The surface this binder covers on Enhancer of rudimentary homolog, from Parachela, combines a greasy helical patch, a neighbouring helix with charged side chains, and a polar loop. The sequence shown may be one domain of the protein. The binder is a nanobody. Both chains are numbered sequentially from their first residue, so the numbers do not follow an antibody scheme.

Target: MAHTILLLQTTANPASRTYCDYETEDECLEGICRIFELNLRKSMPGEGSITYDIRDLYDFIDRLEDISIMVSQEPKGSPLYLPRGKQFIKEAIYELLLRVRNKQ

Starting binder: EVKLVESGGGLVQPGGSLRLSCAASGSVGIINNMGWYRQTPGKQRDLVADILILGDTNYGDSVKGRFTISRDNTKNTVYLQMNSLKPEDTAVYYCYGGFLDGSRYWGQGTQVTVSS

Here is the predicted structure of the unmutated complex.
């Protein structure tokens, strides 16, 4: 269980900066996917279904002005968090989706 | 090669229920969207319901509250529970699967007929 902090700036405007924290890295990565899915629904008004491939998600992450996650290195008693950037996030999301598929 | 196999269609009286199944088989990748569309003669296929890999669902307006989509992760299978069926629900129902590599597949369709 690795407490994880999402740091996000969606546009060049500093007012678009926000953060969220999650109990685990996986919950944080799922949160990023859900932000992406919400963005797709808004960009496709009148669409009944949203369909995307991994490149759409990667492009979304790349278009963000900034995104990083801060991942706790110890479960207890340590203030150590490692920052992870766009490339790490993309790879980790792909691995998450593989794990979700394999929960069979 | 991926195949989508539908089952559960048939004839039912108004007010009745049916449960459709769609199983994905073959060497499947990551399926990020699975669900159903329906089509009547002379019209385009309309979304009935779908479910995304993380569990988000979406429904066509005419079926909200009557139909429920669900997923059995142990079988790569989605189900459509169709309650309170109306003659207007009569159509060919097609299973649809969208994959994370960009590929998309359709089933051959199953007929649902709601008639007194």
């Amino acid at each position: 269980m690795a407490h994880t902090i999402l740091l996000l700036q969606t546009t060049a405007n500093p007012a678009s900066r926000t953060y969220c924290d999650y109990e685990t890295e996986d919950e944080c990565l799922e949160g990023i996917c859900r932000i992406f899915e919400l963005n797709l629904r808004k960009s496709m008004p009148g669409e009944g279904s949203i369909t995307y491939d991994i490149r759409d998600l990667y492009d979304f992450i790349d278009r963000l002005e900034d995104i990083s996650i801060m991942v706790s290195q110890e479960p207890k008693g340590s203030p150590l968090y490692l920052p992870r950037g766009k490339q790490f996030i993309k790879e980790a999301i792909y691995e998450l989706l593989l794990r979700v598929r394999n929960k069979q | 090669e991926v195949k989508l196999v539908e089952s559960g269609g048939g004839l039912v009286q108004p007010g009745g229920s049916l449960r459709l199944s769609c199983a994905a088989s073959g060497s499947v990748g990551i399926i990020n969207n699975m669900g159903w569309y329906r089509q009547t003669p002379g019209k385009q296929r309309d979304l009935v319901a779908d479910i995304l890999i993380l569990g988000d669902t979406n429904y066509g307006d005419s079926v909200k509250g009557r139909f429920t989509i669900s997923r059995d992760n142990t079988k790569n299978t989605v189900y459509l529970q169709m309650n309170s069926l109306k003659p207007e629900d009569t159509a060919v129902y097609y299973c649809y699967g969208g994959f994370l590599d960009g590929s998309r597949y359709w089933g051959q369709g199953t007929q649902v007929t709601v008639s007194s």

Every structure and outcome here is a computer prediction; nothing has been tested in an assay.

In the starting model, binder Ile30 and Leu100 lie on target Tyr94 and Leu97, while Leu54 reaches Glu30 and Cys33. Binder Asn33 and Asp50 hydrogen-bond within the target loop Ser49 to Thr51. Binder Asp56 pairs with target Arg41 but sits near the like-charged Glu37. This design is the first template. Each mutant is compared with the current template and replaces it only if the modelled interaction gets stronger.

## Mutant 1: G29E, N33S, G98H, D101K

In CDR1, Gly29 only grazes target Arg101, while Asn33 hydrogen-bonds to Ser49, Thr51 and the backbone of Ile50. In CDR3, Gly98 has no steady contact and Asp101 lightly touches Asp53 and Arg55. The modelled interaction gets much weaker, and the template stays. No reliable placement emerges, so the contacts cannot say which mutation is responsible.

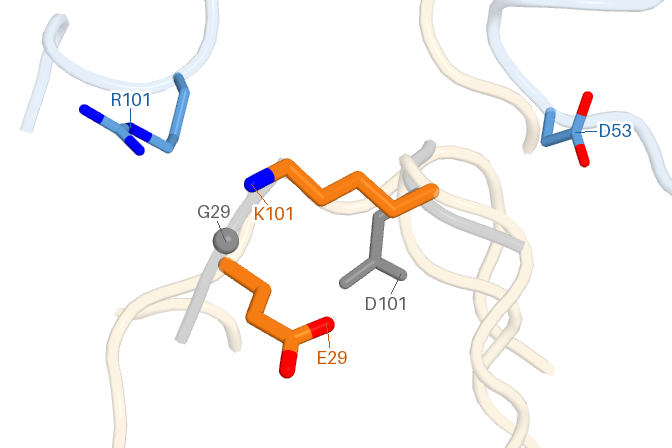
G29E and D101K near target Arg101 and Asp53, laid onto the template's pose, with old side chains gray, new ones orange and the target blue. Dashes in these pictures mark polar contacts in a single prediction; only those that persist from model to model count as bonds in the text.

## Mutant 2: N33L

This CDR1 mutation acts alone, exchanging Asn33 and its hydrogen bonds to the 49–51 loop for a greasy side chain. The modelled interaction gets stronger, and N33L enters the template. Leu33 now rests on target Thr51; nearby, binder Leu54 adds contact with Leu97, and Ile53 shifts from Leu97 to Arg101. Probably, nonpolar contact here can outweigh the lost hydrogen bonds.

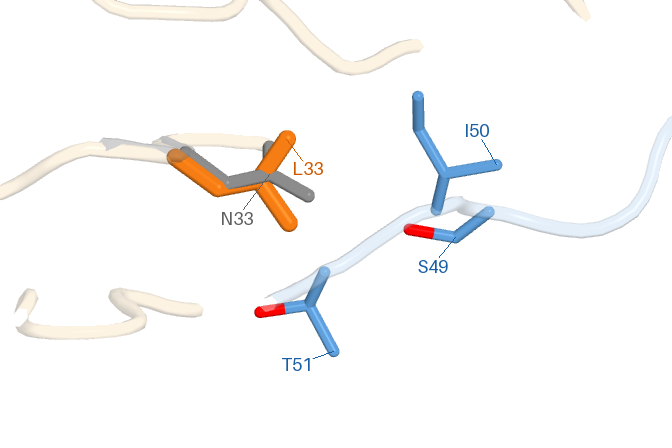
N33L beside target Ser49, Ile50 and Thr51.

## Mutant 3: I30P, L52F, L100K

All three old residues are greasy: Ile30 (CDR1) covers Tyr94, Leu97 and Leu98; Leu52 (CDR2) touches Glu37 and Ile50; Leu100 (CDR3) sits among Tyr52, Asp53, Ile54, Tyr94 and Leu97. The modelled interaction gets much weaker, so the template is unchanged. The binder's placement is uncertain. A charged lysine in Leu100's nonpolar surroundings may contribute, but the three effects are not separated.

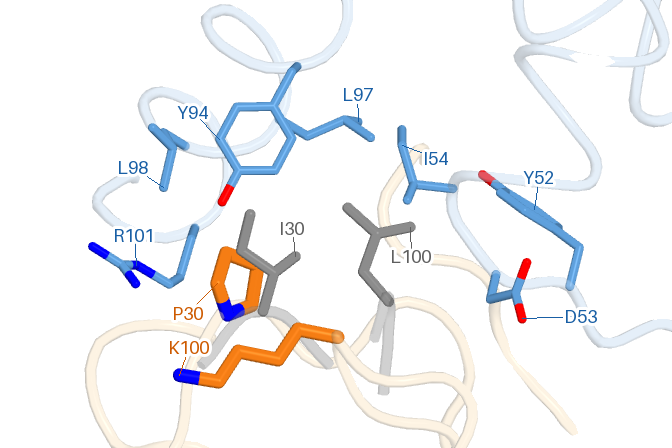
I30P and L100K, laid onto the template's pose, around target Tyr94, Leu97, Leu98 and Ile54.

## Mutant 4: L54D, N58W, F99Y, D101Y

CDR2 Leu54 lies against Glu30, Cys33, Leu97 and Val100, and its backbone hydrogen-bonds to Arg34. Asn58 rests on Arg41; CDR3 Phe99 and Asp101 make only light contacts around Asp53. The modelled interaction gets much weaker, and the template survives. Without a dependable pose, new contacts are unknown. L54D puts a negative charge near Glu30, a plausible but unisolated problem.

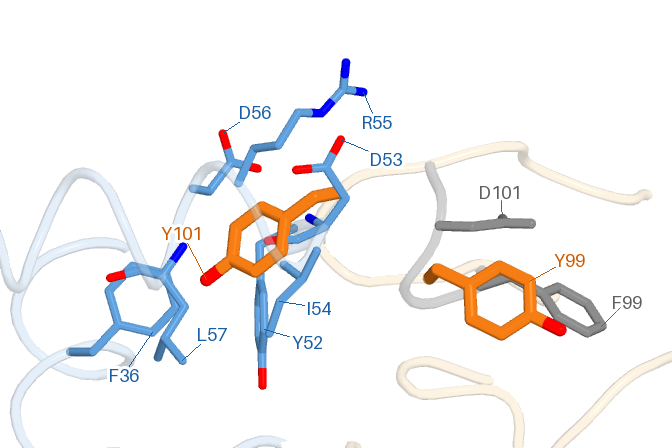
F99Y and D101Y, laid onto the template's pose, near target Tyr52, Asp53 and Arg55.

## Mutant 5: L33E, T57D, F99Y, G102P

Leu33 rests on Thr51. The others contribute little: Thr57 grazes Arg41, Phe99 grazes Tyr52 and Asp53, and Gly102 grazes Asp53. The modelled interaction holds about level, so the template is kept. The binder settles in a different pose, where Glu33 forms a salt bridge with target Lys42. Opposite charges explain that pairing, but not the overall balance.

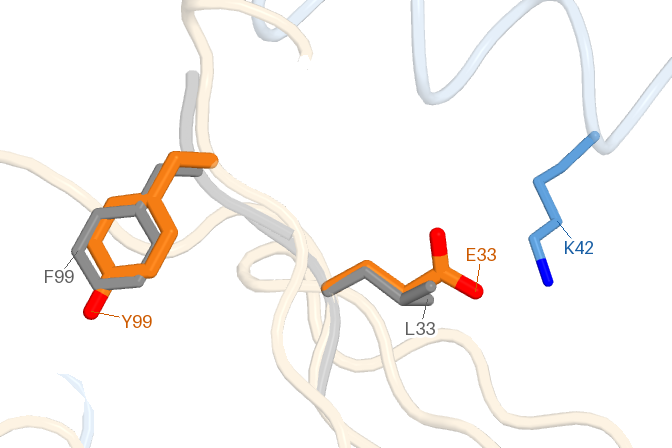
L33E and F99Y near target Lys42, with the old binder laid onto the new pose.

## Mutant 6: L33V, D50I, L54K, R104G

Leu33 and CDR3 Arg104 both touch Thr51, CDR2 Asp50 hydrogen-bonds to Ser49, and Leu54 fills its largely greasy site. The modelled interaction gets much weaker; the template carries on. The prediction does not settle on a placement. D50I removes a polar partner for Ser49 and L54K brings charge to a nonpolar contact, either of which could hurt.

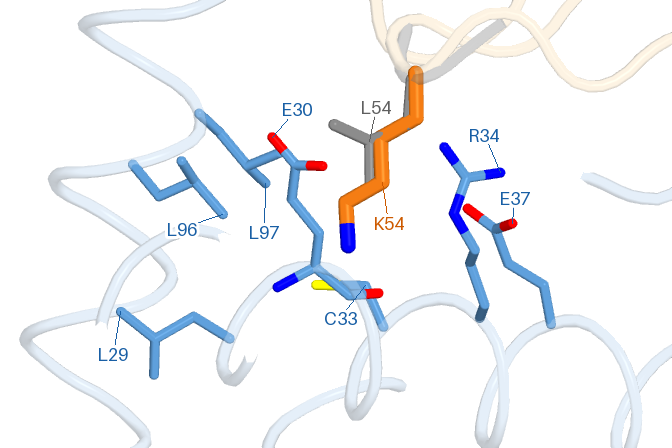
L54K, laid onto the template's pose, near target Glu30, Cys33, Leu96 and Leu97.

## Mutant 7: L54F

Here Leu54 changes alone, from one greasy side chain to a larger, aromatic one. It starts against Glu30, Cys33, Leu97 and Val100. The modelled interaction gets much weaker, and the template keeps its leucine. The pose is no longer trustworthy, but the cause is isolated: this mutation. Phenylalanine's extra bulk is the likely difficulty, since it is still nonpolar.

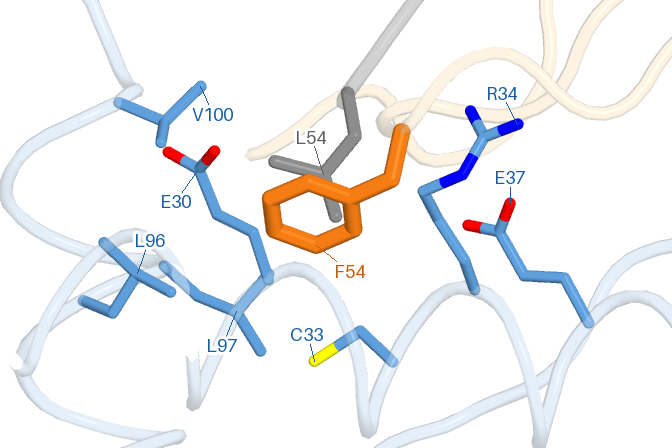
L54F beside target Glu30, Cys33, Leu97 and Val100.

## Mutant 8: G29N, L54S, L100F

Gly29 grazes Arg101, while Leu54 and Leu100 make broad greasy contacts, Leu54 around Cys33 and Leu100 around Tyr94. The modelled interaction gets much weaker, leaving the template as it was. Again the pose is unclear. Serine is smaller and more polar than leucine, so L54S probably gives up nonpolar contact; the share due to L100F or G29N is unknown.

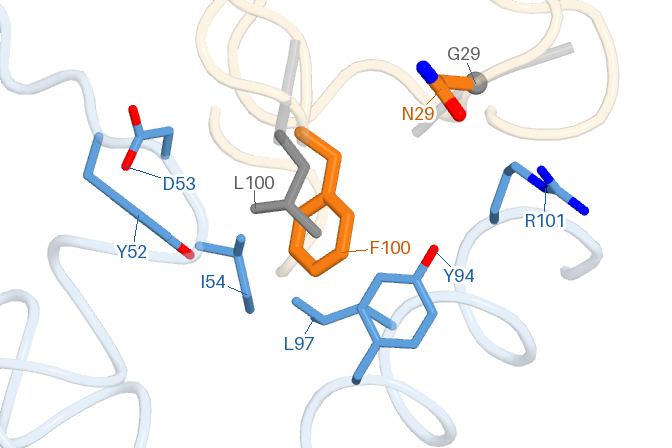
G29N and L100F, laid onto the template's pose, near target Arg101, Ile54, Tyr94 and Leu97.

## Mutant 9: L33I, L52T, D56S

Leu33 touches Thr51, and Leu52 touches Glu37 and Ile50. Asp56 forms a salt bridge with Arg41 but lies close to Glu37. The modelled interaction gets stronger, and all three mutations join the template. Ile33 moves onto Ile50, Thr52 hydrogen-bonds to Glu37, and Ser56 makes only light contacts. Easing the repulsion with Glu37 may help, though the gain belongs to the set.

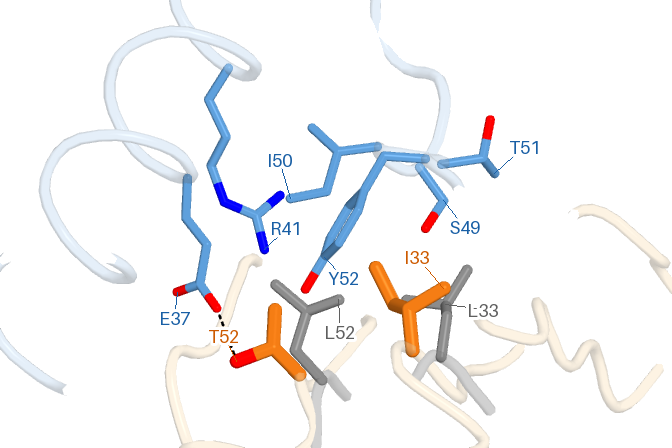
L33I and L52T near target Glu37, Ile50 and Thr51.

## Mutant 10: N32M, I33L, I53L, N58E

CDR1 Asn32 hydrogen-bonds to the backbone of Tyr52, and Ile33 touches Ile50. In CDR2, Ile53 covers Val100 and Arg101, while Asn58 rests on Arg41. The modelled interaction gets much weaker, and the template remains. The binder moves elsewhere: Met32 meets Ile35 and Leu38, Leu53's backbone hydrogen-bonds to Thr10, and Glu58 pairs with Lys42. These new contacts evidently do not compensate.

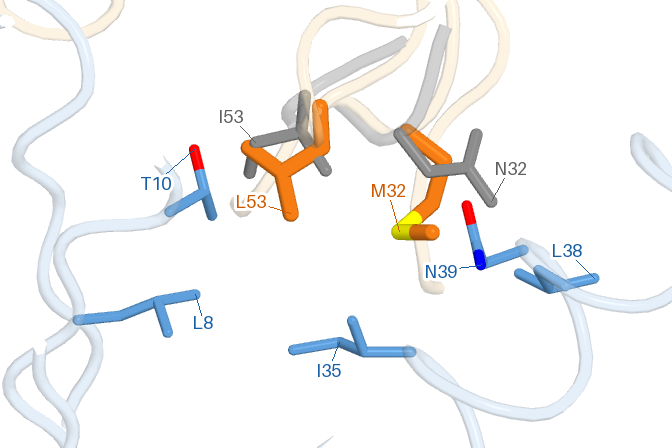
N32M and I53L near target Thr10, Ile35 and Leu38, with the old binder laid onto the new pose.

## Mutant 11: T52R

Thr52 hydrogen-bonds to Glu37 and rests against it; this single mutation offers that acid a positive charge. The modelled interaction gets weaker, so threonine stays in the template. Arg52 does form a salt bridge with Glu37 and hydrogen-bonds to the backbone of Ile50. However, Asn32, Ile33 and Leu47 lose packing against the loop, a likely cost of fitting the larger side chain.

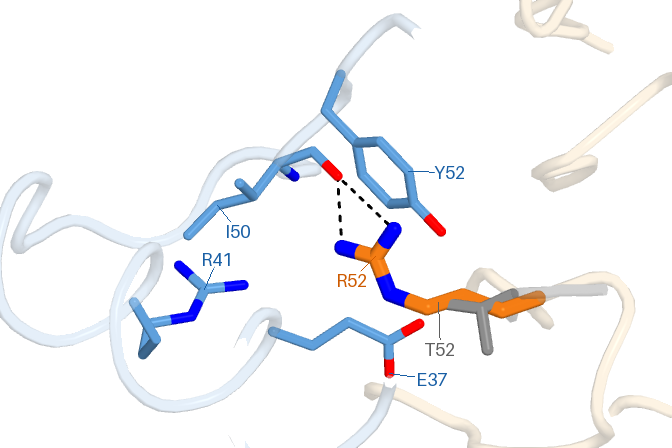
T52R beside target Glu37, Arg41 and Ile50.

## Mutant 12: I33L

Ile33, resting on Ile50, becomes leucine, with nothing else altered. The modelled interaction gets weaker, and the template retains isoleucine. Leu33 touches both Ile50 and Thr51, yet binder Tyr37 loses its hydrogen bond to the backbone of Ser49, and Leu47 loses contact with Ser49. The small change in side-chain shape may disturb these neighbours.

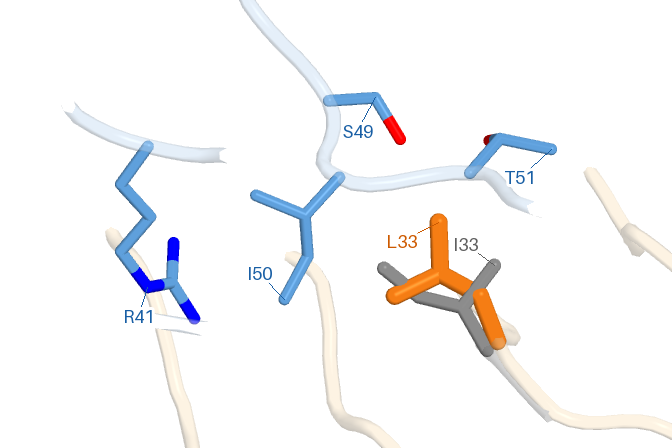
I33L beside target Ser49, Ile50 and Thr51.

## Mutant 13: G29F, I30V, L100I

Gly29 barely meets Arg101. Ile30 covers Tyr94, Leu97 and Leu98; Leu100 covers Tyr52, Ile54, Tyr94 and Leu97. The modelled interaction gets much weaker, and the template is not replaced. No clear pose explains why. I30V and L100I keep the greasy character, so nonpolarity alone is apparently not enough, although bulky Phe29 could also be to blame.

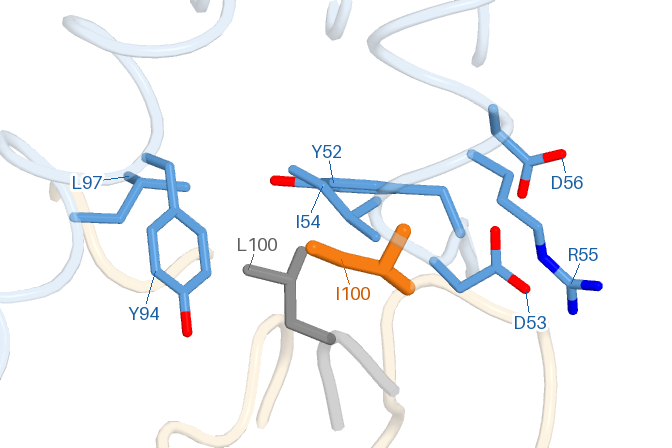
L100I, laid onto the template's pose, beside target Tyr52, Ile54, Tyr94 and Leu97.

## Mutant 14: I33L, T52R, G98A, F99L

Two familiar mutations return together. Ile33 touches Ile50 and Thr52 engages Glu37; Gly98 has no steady contact, and Phe99 grazes Tyr52. The modelled interaction gets stronger, and all four enter the template. Arg52 pairs with Glu37, Leu33 rests on Ser49, Ala98 touches Thr51, and Tyr37 gains a hydrogen bond to Ser49. The combination seems to accommodate arginine better, but no single partner can be credited.

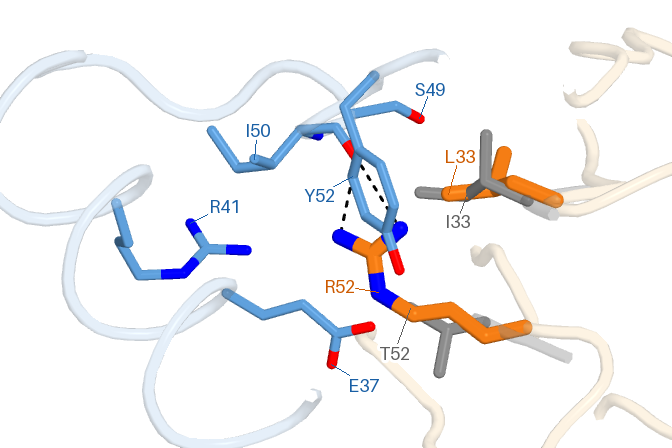
I33L and T52R near target Glu37, Ser49 and Ile50.

## Mutant 15: L33G, I53M, D101Y, G102S

Leu33 touches Ser49, Ile53 covers Val100 and Arg101, and Asp101 and Gly102 make slight contacts near Asp53. The modelled interaction gets much weaker; the template is retained. The new placement is unresolved. L33G removes an entire greasy side chain, a reasonable suspect among four simultaneous mutations.

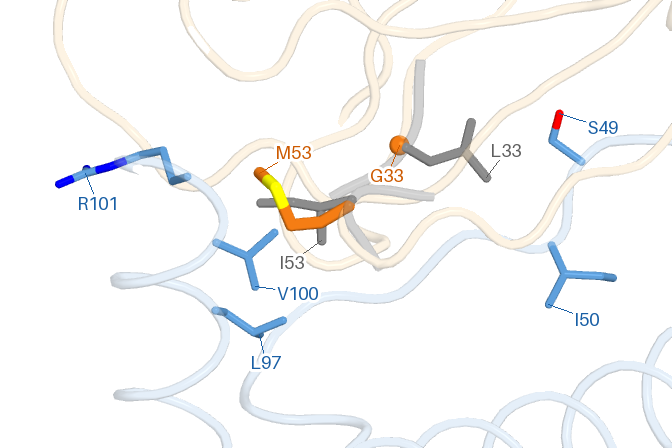
L33G and I53M, laid onto the template's pose, near target Ser49, Val100 and Arg101.

## Mutant 16: I53Q, L54Y, A98Y

Ile53 covers Val100 and Arg101, Leu54 spans Glu30, Cys33, Leu96, Leu97 and Val100, and Ala98 touches Thr51. The modelled interaction gets much weaker, so the template stands. The model gives no dependable contacts. Tyrosine is larger and more polar than Leu54, a likely poor match, but the mutations are not tested separately.

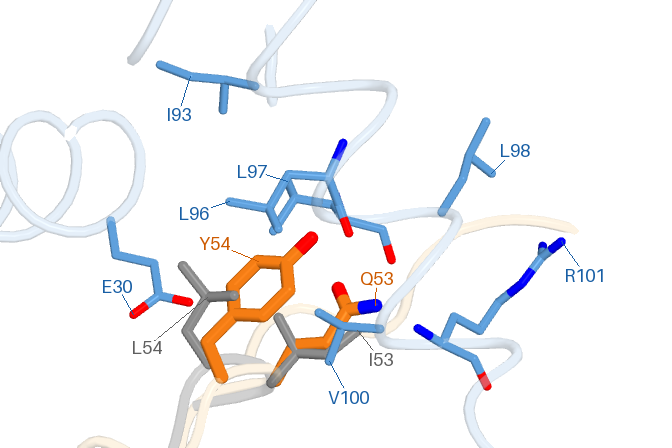
I53Q and L54Y, laid onto the template's pose, near target Glu30, Leu97, Val100 and Arg101.

## The final design

The template from mutant 14 is the overall best. It differs from the start by N33L, L52R, D56S, G98A and F99L, and its modelled interaction is much stronger.

Final binder: EVKLVESGGGLVQPGGSLRLSCAASGSVGIINLMGWYRQTPGKQRDLVADIRILGSTNYGDSVKGRFTISRDNTKNTVYLQMNSLKPEDTAVYYCYGALLDGSRYWGQGTQVTVSS

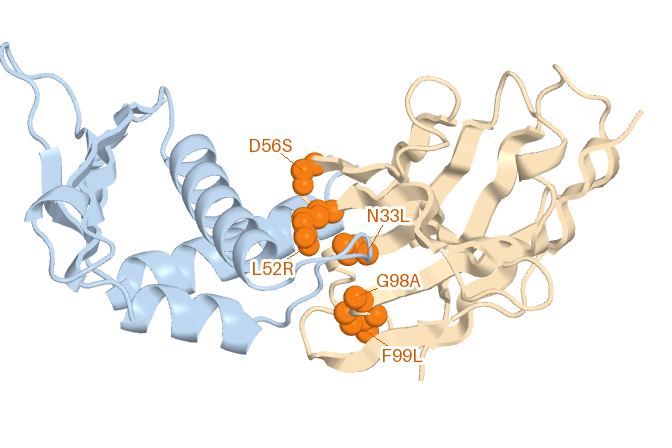
The whole final complex, with the target pale blue, the binder pale orange and the changed side chains as orange spheres.

## What this target wants from a binder

The predictions favor a greasy core. Leu54 is the clearest requirement: phenylalanine fails there alone, and aspartate, lysine, serine and tyrosine fail in company. Ile30 and Leu100 face Tyr94 and Leu97; every set that changes either fails, even with similar side chains, so keeping both is prudent. Ile53 against Val100 and Arg101 deserves similar caution.

Along the polar loop, keep Asn32 near Tyr52 and Asp50 near Ser49, though their replacements were tried only in groups. At position 33, leucine beats the original asparagine, but whether leucine or isoleucine suits better depends on the neighbours. A small alanine at 98 belongs to a successful set; histidine and tyrosine appear only in failing ones.

Near Glu37, arginine at 52 is favored only alongside its accompanying mutations; alone it weakens the modelled interaction despite its salt bridge. Serine at 56 avoids a like charge there, but its separate benefit is untested. Above all, avoid bulk or charge at Leu54, and do not judge a mutation by one attractive new contact.